The target is a group II truncated hemoglobin from Hyphomicrobiales.

Target sequence: METARPKRRPSQVRARSRVDASLYDRMGGAVALRRLVRRFHELMETLPEAEAARAVLHVAPADLGPKLYEFLSGWLGGPELYTKRHGAPKLKRRHFLVPIGPAQRDGWLLCFRRAAEETIADPSVVAEMLPQIESLAHYLADHD

Starting binder: MSDEELDKEYKRRVYLYHFMVNQFSGIEEEPDEDDEKLLEEFLKKAIKIARENGKDIDVFEFFKLLREFLKENQ

This is the structural model for those sequences.
Amino acid sequence: METARPKRRPSQVRARSRVDASLYDRMGGAVALRRLVRRFHELMETLPEAEAARAVLHVAPADLGPKLYEFLSGWLGGPELYTKRHGAPKLKRRHFLVPIGPAQRDGWLLCFRRAAEETIADPSVVAEMLPQIESLAHYLADHD
Amino acid sequence: MSDEELDKEYKRRVYLYHFMVNQFSGIEEEPDEDDEKLLEEFLKKAIKIARENGKDIDVFEFFKLLREFLKENQ
């Protein structure tokens, strides 16, 4: 049984003490990310609050976890798994008006936030990860 | 932040937008040449705005700008 702490000792590097470490590394890398994604999937399948979000997701159940894992890996600064399998994400004009309602947004965000809070030990990592995701989800649901 | 750092961050935001929209729309089509040119054009615009303001664009405002840009180029 080995310590959970990395080999290096903390040094006084104020706001910069892990500046070069990605969110992926700080959350615990692939193991932590797989737990987050698995828990998110479980919550999406089981929470009553997620019913509306479940109904509008056009991803087959078998693809929900793998695609999310692959995307978040690269997005958080880990391996670029999504682009290796699916190519680089690209803008498509047809997507500027995505029909998503408040119930769908809230259900998805509840599942994601809860999964992140349950699987990531360091709350500062959660606080850094969530704002862009939440801002986007709110923006998409705030369409005309 | 340098232009390279802003480009990297703003690409990350666009990638998140793309992924989230695909999750809810189910559209998996390949973009065409115009879509790729629009991405480059938008990124240049966003970096210019950040430079003029002397700071990174707020995340919510970034997605608002992106959607408005896409509407204008429909």

All structures and binding outcomes here are computer predictions, not lab measurements.

Does pairing p.Asp35Ser with p.Phe63Arg hurt or help the binder? Its Asp35, in helix 2, grazes target Leu91 and Lys92, while its Phe63, in helix 3, rests on target Leu136 and Tyr139.

Prediction: It hurts, so the starting design remains the parent sequence. Ser35 and Arg63 both hydrogen-bond to the target's backbone, but Arg63 leaves target Leu136. Putting a charge on that hydrophobic patch may be costly, though the two changes cannot be separated.

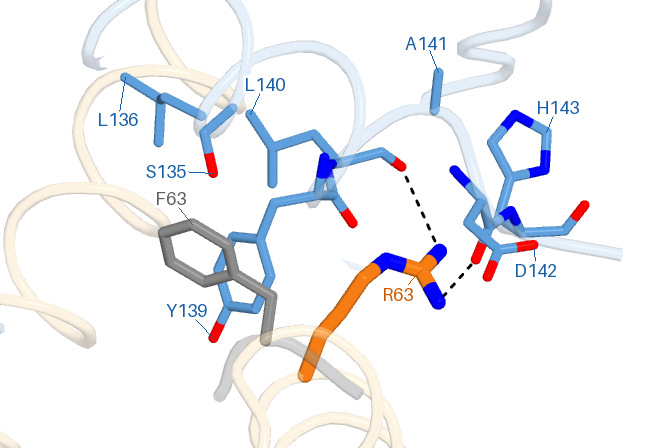
Binder change p.Phe63Arg near target Leu136, Tyr139 and Asp142, with the old side chain gray, the new one orange and target residues blue. Throughout, dashed lines are the polar contacts of just the one model drawn; only those that persist from model to model count as bonds in the text.

Is the p.Phe19Leu candidate predicted to bind better or worse than the parent sequence? Phe19, in binder helix 1, nestles among target Lys67, Leu68, Phe71 and Tyr82.

Prediction: About the same, and it is not kept. Leucine loses Tyr82 but holds the others, suggesting that a smaller hydrophobic side chain can suffice.

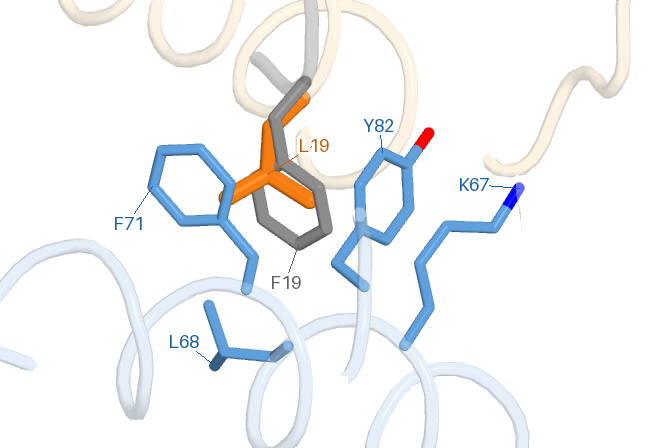
Binder change p.Phe19Leu with target Lys67, Leu68, Phe71 and Tyr82.

Does p.Val14Ala damage the interface? The binder's Val14, in helix 1, leans against target Leu91.

Prediction: No, binding likely holds, and the parent sequence stays. Alanine only brushes target Pro89, so the valine's contact seems dispensable.

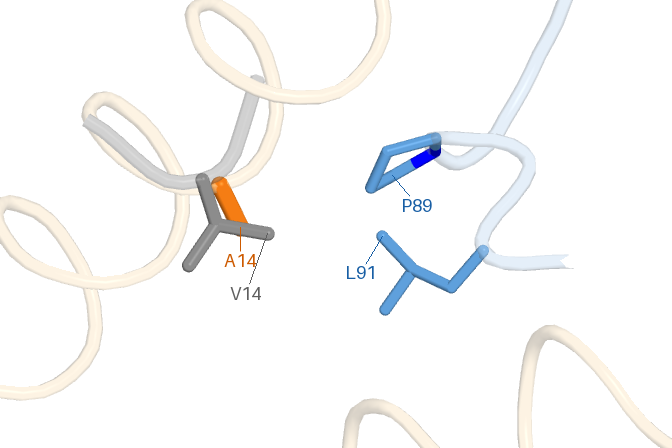
Binder change p.Val14Ala with target Pro89 and Leu91.

Would p.Val21Asn be expected to make the binder bind any differently? Its Val21, in helix 1, touches target His95 and Leu140.

Prediction: Essentially no differently, so valine remains. The polar asparagine hardly reaches target Leu140, which suggests this position contributes little.

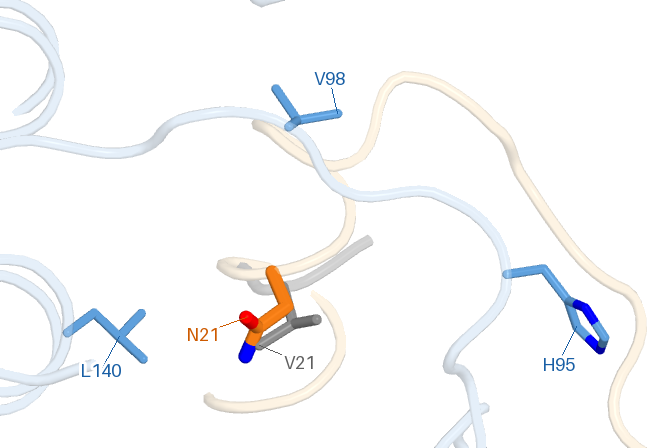
Binder change p.Val21Asn with target His95, Val98 and Leu140.

Does p.Asn22Met hurt or help? Asn22, in binder helix 1, makes only glancing contact with target Tyr82 and His95.

Prediction: It helps, and this candidate becomes the parent sequence. Methionine settles against target Leu64 and Tyr82. Its longer, flexible, nonpolar chain probably covers hydrophobic surface that asparagine leaves unused.

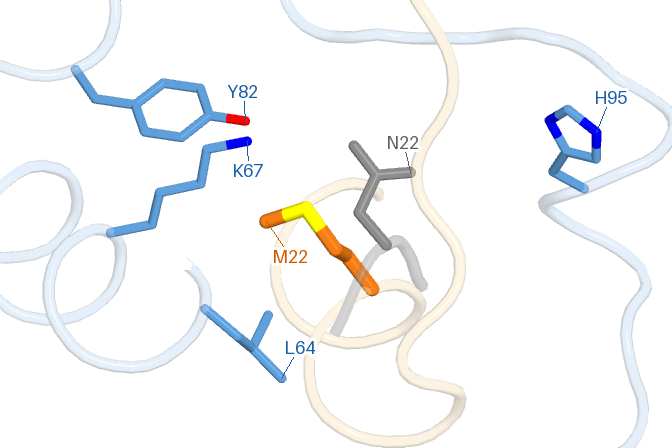
Binder change p.Asn22Met with target Leu64, Lys67, Tyr82 and His95.

Would a candidate with p.Glu9Gly and p.Arg12Tyr be expected to bind better or worse than the parent sequence? Both binder residues lie in helix 1 and hydrogen-bond to target Gln132, and Arg12 also lies against target Trp75 and hydrogen-bonds with it.

Prediction: Worse, so both are dropped. Gly9 has no stable partner, and Tyr12 bonds to target Glu80 instead. Losing the links to Trp75 and Gln132 may be responsible, and glycine could also loosen the helix.

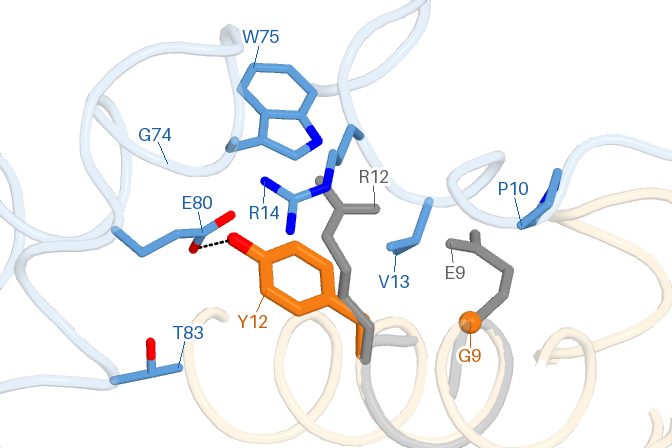
Binder changes p.Arg12Tyr and p.Glu9Gly near target Trp75, Glu80 and Thr83, with the old binder laid onto the new pose.

Does p.Phe19Trp damage the interface? The binder's Phe19 still sits in helix 1 among target Lys67, Leu68, Phe71 and Tyr82.

Prediction: Yes, binding likely suffers, and phenylalanine stays. Tryptophan reaches target Trp108 but gives up Lys67 and Tyr82. Since leucine also loses Tyr82 and is tolerated, excess bulk is the likelier problem.

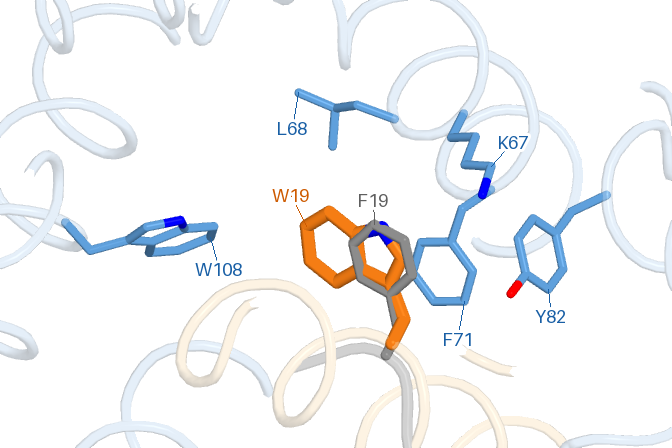
Binder change p.Phe19Trp with target Lys67, Leu68, Phe71, Tyr82 and Trp108.

Would p.Val21Ala with p.Leu70Phe alter predicted binding? The binder's Val21, in helix 1, meets target His95 and Leu140, and its Leu70, in helix 3, meets target Phe96.

Prediction: Yes, binding is much weaker, and neither is kept. Ala21 retains only target His95, while Phe70 adds target Leu91. Binder His18, Pro31 and Asp35 lose contacts. The earlier tolerance at position 21 hints at crowding by the new ring, but this candidate does not isolate it.

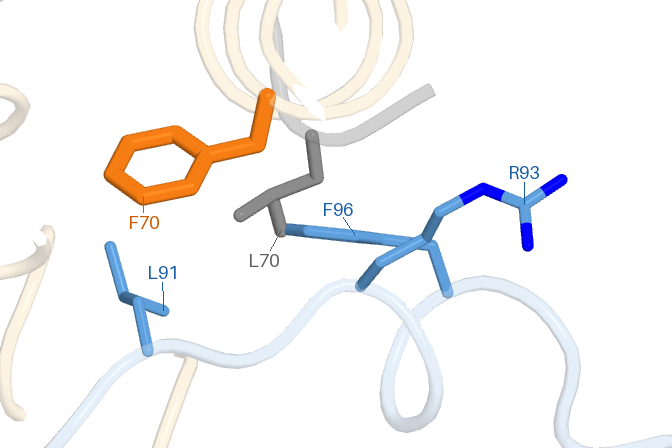
Binder change p.Leu70Phe with target Leu91, Arg93 and Phe96.

Does combining p.Phe60Tyr and p.Arg67His hurt or help? In binder helix 3, Phe60 now only skims target Ser135, and Arg67 lies against target Tyr139.

Prediction: It helps greatly, giving a new parent sequence. Tyr60 meets target Tyr139, and His67 touches both target Phe96 and Tyr139. Elsewhere, binder Tyr15 gains a hydrogen bond to the backbone of target Gly87. Rings with polar edges plausibly suit this aromatic patch, although neither change can take the credit alone.

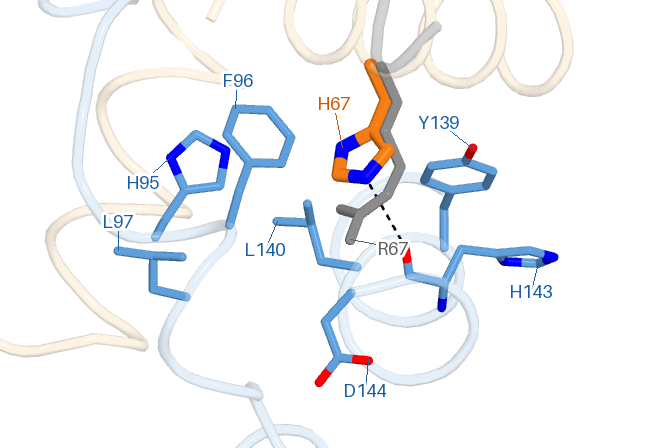
Binder change p.Arg67His near target Phe96, Tyr139 and His143.

Is a candidate with p.Glu30Ala and p.Val59Tyr predicted to bind better or worse than the parent sequence? The binder's Glu30, in the loop after helix 1, bonds through its backbone to target Lys90, and its Val59, in helix 3, touches target Gln132.

Prediction: Worse, and both are discarded. Ala30 preserves the backbone bond and Tyr59 adds a hydrogen bond to target Gln132, while binder Met22 slips off target Lys67. These contacts offer no clear explanation.

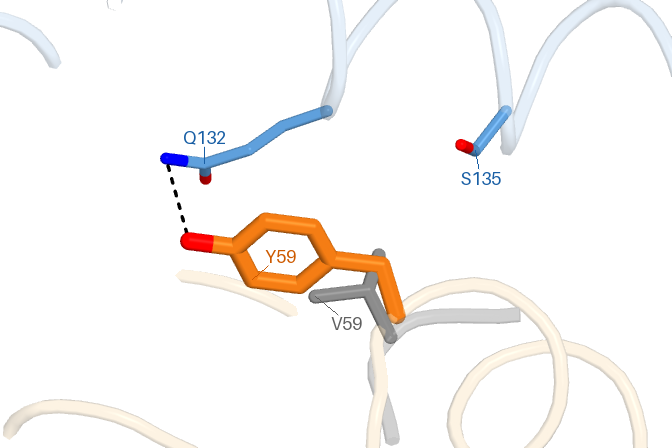
Binder change p.Val59Tyr with target Gln132 and Ser135.

Do p.Leu16Met and p.Glu29Tyr together damage the interface? Leu16, in binder helix 1, is surrounded by target Phe71, Trp75, Gln132, Ile133 and Leu136. The binder's loop residue Glu29 contacts target Lys90, Arg93 and the Arg94 backbone.

Prediction: Yes, binding likely suffers badly, so the parent sequence stands. Met16 loses target Gln132, Tyr29 moves to target Lys92, Arg94, His95 and Val98, and binder Tyr15 loses its bond to target Gly87. A poorer pocket fit could contribute, as could removing an acid beside a basic loop.

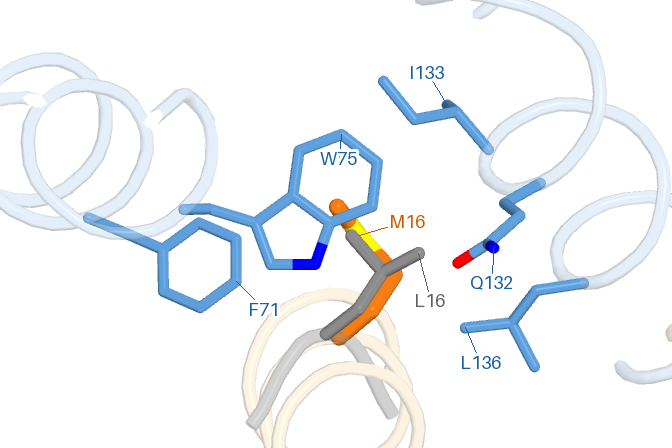
Binder change p.Leu16Met with target Phe71, Trp75, Gln132, Ile133 and Leu136.

Would p.Ile27Glu with p.Pro31Ala make a difference to modelled binding? In the binder loop after helix 1, Ile27 grazes target Arg93 and Pro31 rests on target Ala88.

Prediction: Yes, binding is stronger, and both enter the parent sequence. Ala31 keeps target Ala88, and Glu27 lightly touches target Arg93, Arg94 and His95. Nearby, binder Gln23 forms a backbone hydrogen bond with target His58, and binder Phe24 gains target Val56 and Leu57. A more flexible loop or a better charge match may let the end of helix 1 settle in.

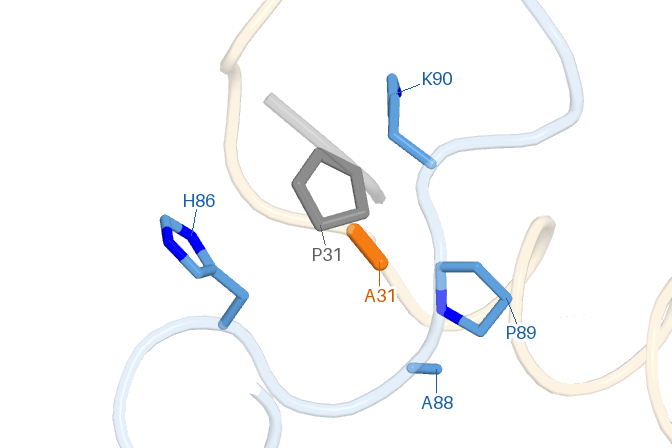
Binder change p.Pro31Ala with target His86, Ala88, Pro89 and Lys90.

Does p.His18Leu with p.Asp34Glu hurt or help? His18, in binder helix 1, touches target Pro89 and hydrogen-bonds to target Tyr82 and the Lys90 backbone. Asp34, in binder helix 2, forms a salt bridge with target Lys92.

Prediction: It hurts greatly, and neither is carried forward. Leu18 touches target Pro89 and Leu91, but its side chain cannot hydrogen-bond. Glu34 keeps the charge yet finds no lasting partner. Either loss could weaken the hold on this target loop.

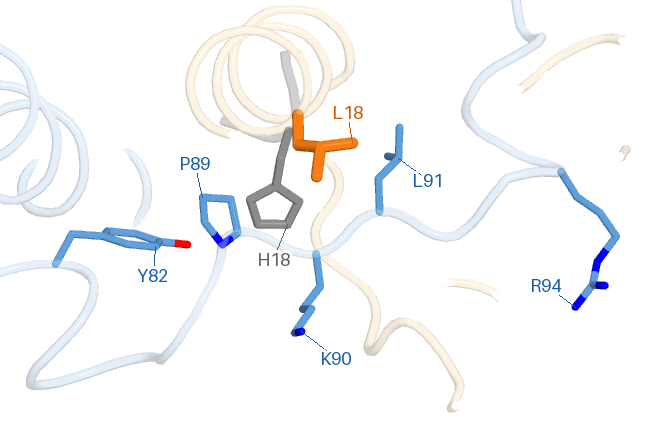
Binder change p.His18Leu with target Tyr82, Pro89, Lys90 and Leu91.

Would the p.Ser25Thr candidate be expected to bind better or worse than the parent sequence? Ser25, in binder helix 1, just brushes target His58.

Prediction: About the same, so serine stays. Threonine hydrogen-bonds to target Arg93, but such a bond may do little more than replace one to water.

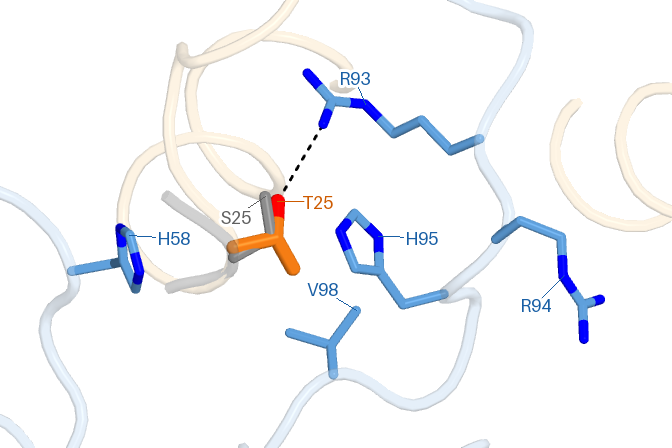
Binder change p.Ser25Thr with target His58, Arg93, Arg94 and His95.

Does p.Glu29Gly damage the interface? In the current parent sequence, this binder loop residue only skims target Lys90.

Prediction: Yes, binding likely suffers, and the change is dropped. Glycine skims Lys90 too, but binder Tyr15 and Gln23 lose their bonds to target Gly87 and His58. Glutamate may act indirectly, through its charge or the loop's shape, which would also fit the tyrosine candidate.

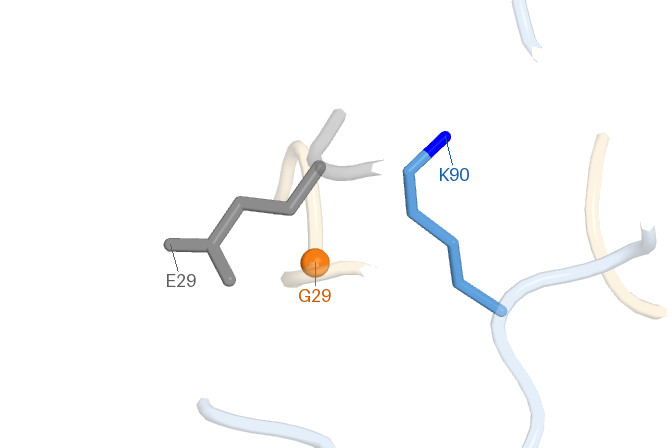
Binder change p.Glu29Gly with target Lys90, with the old binder laid onto the new pose.

Would p.Glu36Phe with p.Lys64Val affect computed binding? The binder's Glu36, in helix 2, grazes target Ala88, and its Lys64, in helix 3, lies along target Tyr139.

Prediction: Yes, binding is much weaker, so both are set aside. Phe36 and Val64 contact those same partners, but the salt bridge from binder Asp34 to target Lys92 disappears. That loss may matter, as may valine's poorer fit in a helix.

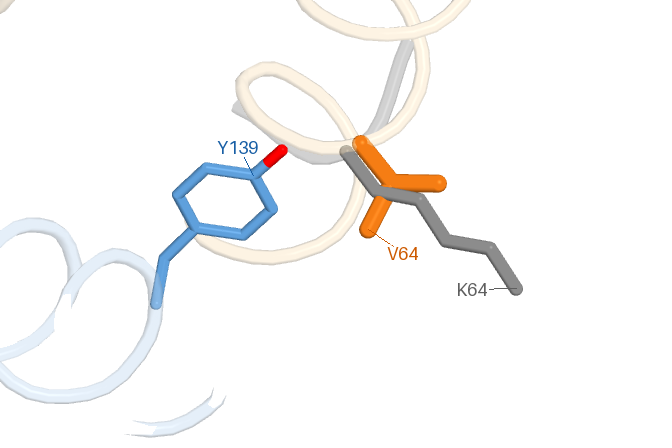
Binder change p.Lys64Val with target Tyr139.

Does p.Arg13Gln hurt or help? Arg13, in binder helix 1, has only faint contact with target Gln132.

Prediction: It hurts greatly, and arginine stays. Glutamine's contact is equally faint, but the binder's pose shifts, and its Tyr15 and His18 lose their bonds to target Gly87 and Tyr82. Arginine may help position the helix, though its own target contact does not show how.

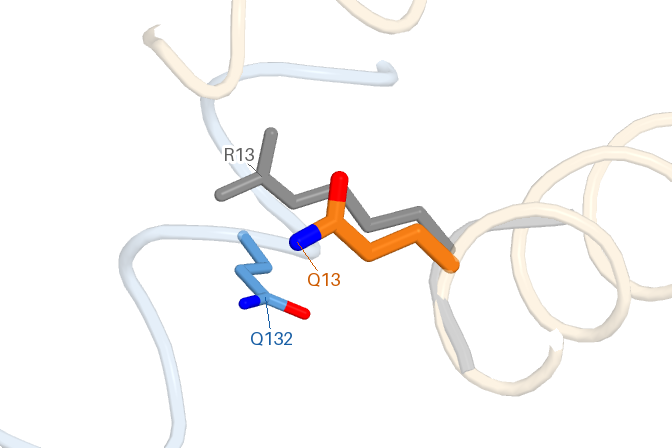
Binder change p.Arg13Gln with target Gln132.

The best design carries p.Asn22Met, p.Ile27Glu, p.Pro31Ala, p.Phe60Tyr and p.Arg67His. It is predicted to bind far better than the start, with a confidently modelled interface.

Final binder: MSDEELDKEYKRRVYLYHFMVMQFSGEEEEADEDDEKLLEEFLKKAIKIARENGKDIDVYEFFKLLHEFLKENQ

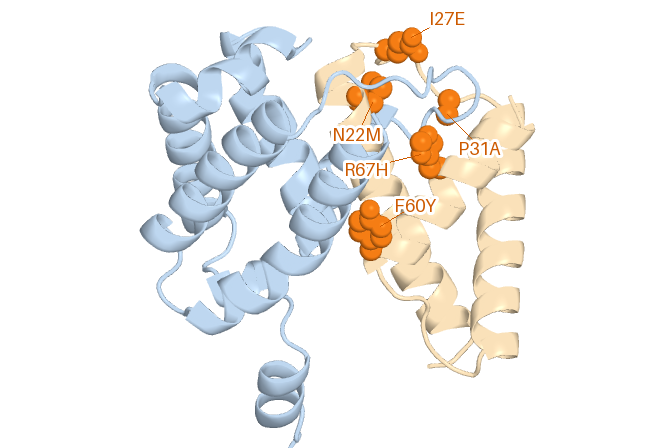
The whole final complex, with the target pale blue, the binder pale orange and side chains that differ from the start as orange spheres.

For this target, the predictions favor a hydrophobic face on binder helix 1: Leu16, Phe19, Met20 and Phe24 against the surface that includes target Phe71, Trp75, Trp108 and Leu136. Position 19 accepts phenylalanine or leucine, but tryptophan fares worse. Methionine beats asparagine at 22, although its contacts do not persist in the final model. On binder helix 3, the predictions favor rings at 60, 63 and 67 around target Tyr139.

Around that core, the best model uses binder Arg12 at target Trp75, binder Tyr15 and His18 for hydrogen bonds to target Gly87, Tyr82 and Lys90, and binder Asp34 and Asp35 for salt bridges to target Lys92 and Lys90. The binder loop does better with Glu27 and Ala31 together, while positions 14, 21 and 25 tolerate the single changes tried.

The predictions argue against replacing binder Arg13 or Glu29, despite their faint contacts, and against trading existing polar links for new contacts elsewhere. An added hydrogen bond alone is no guarantee of better predicted binding.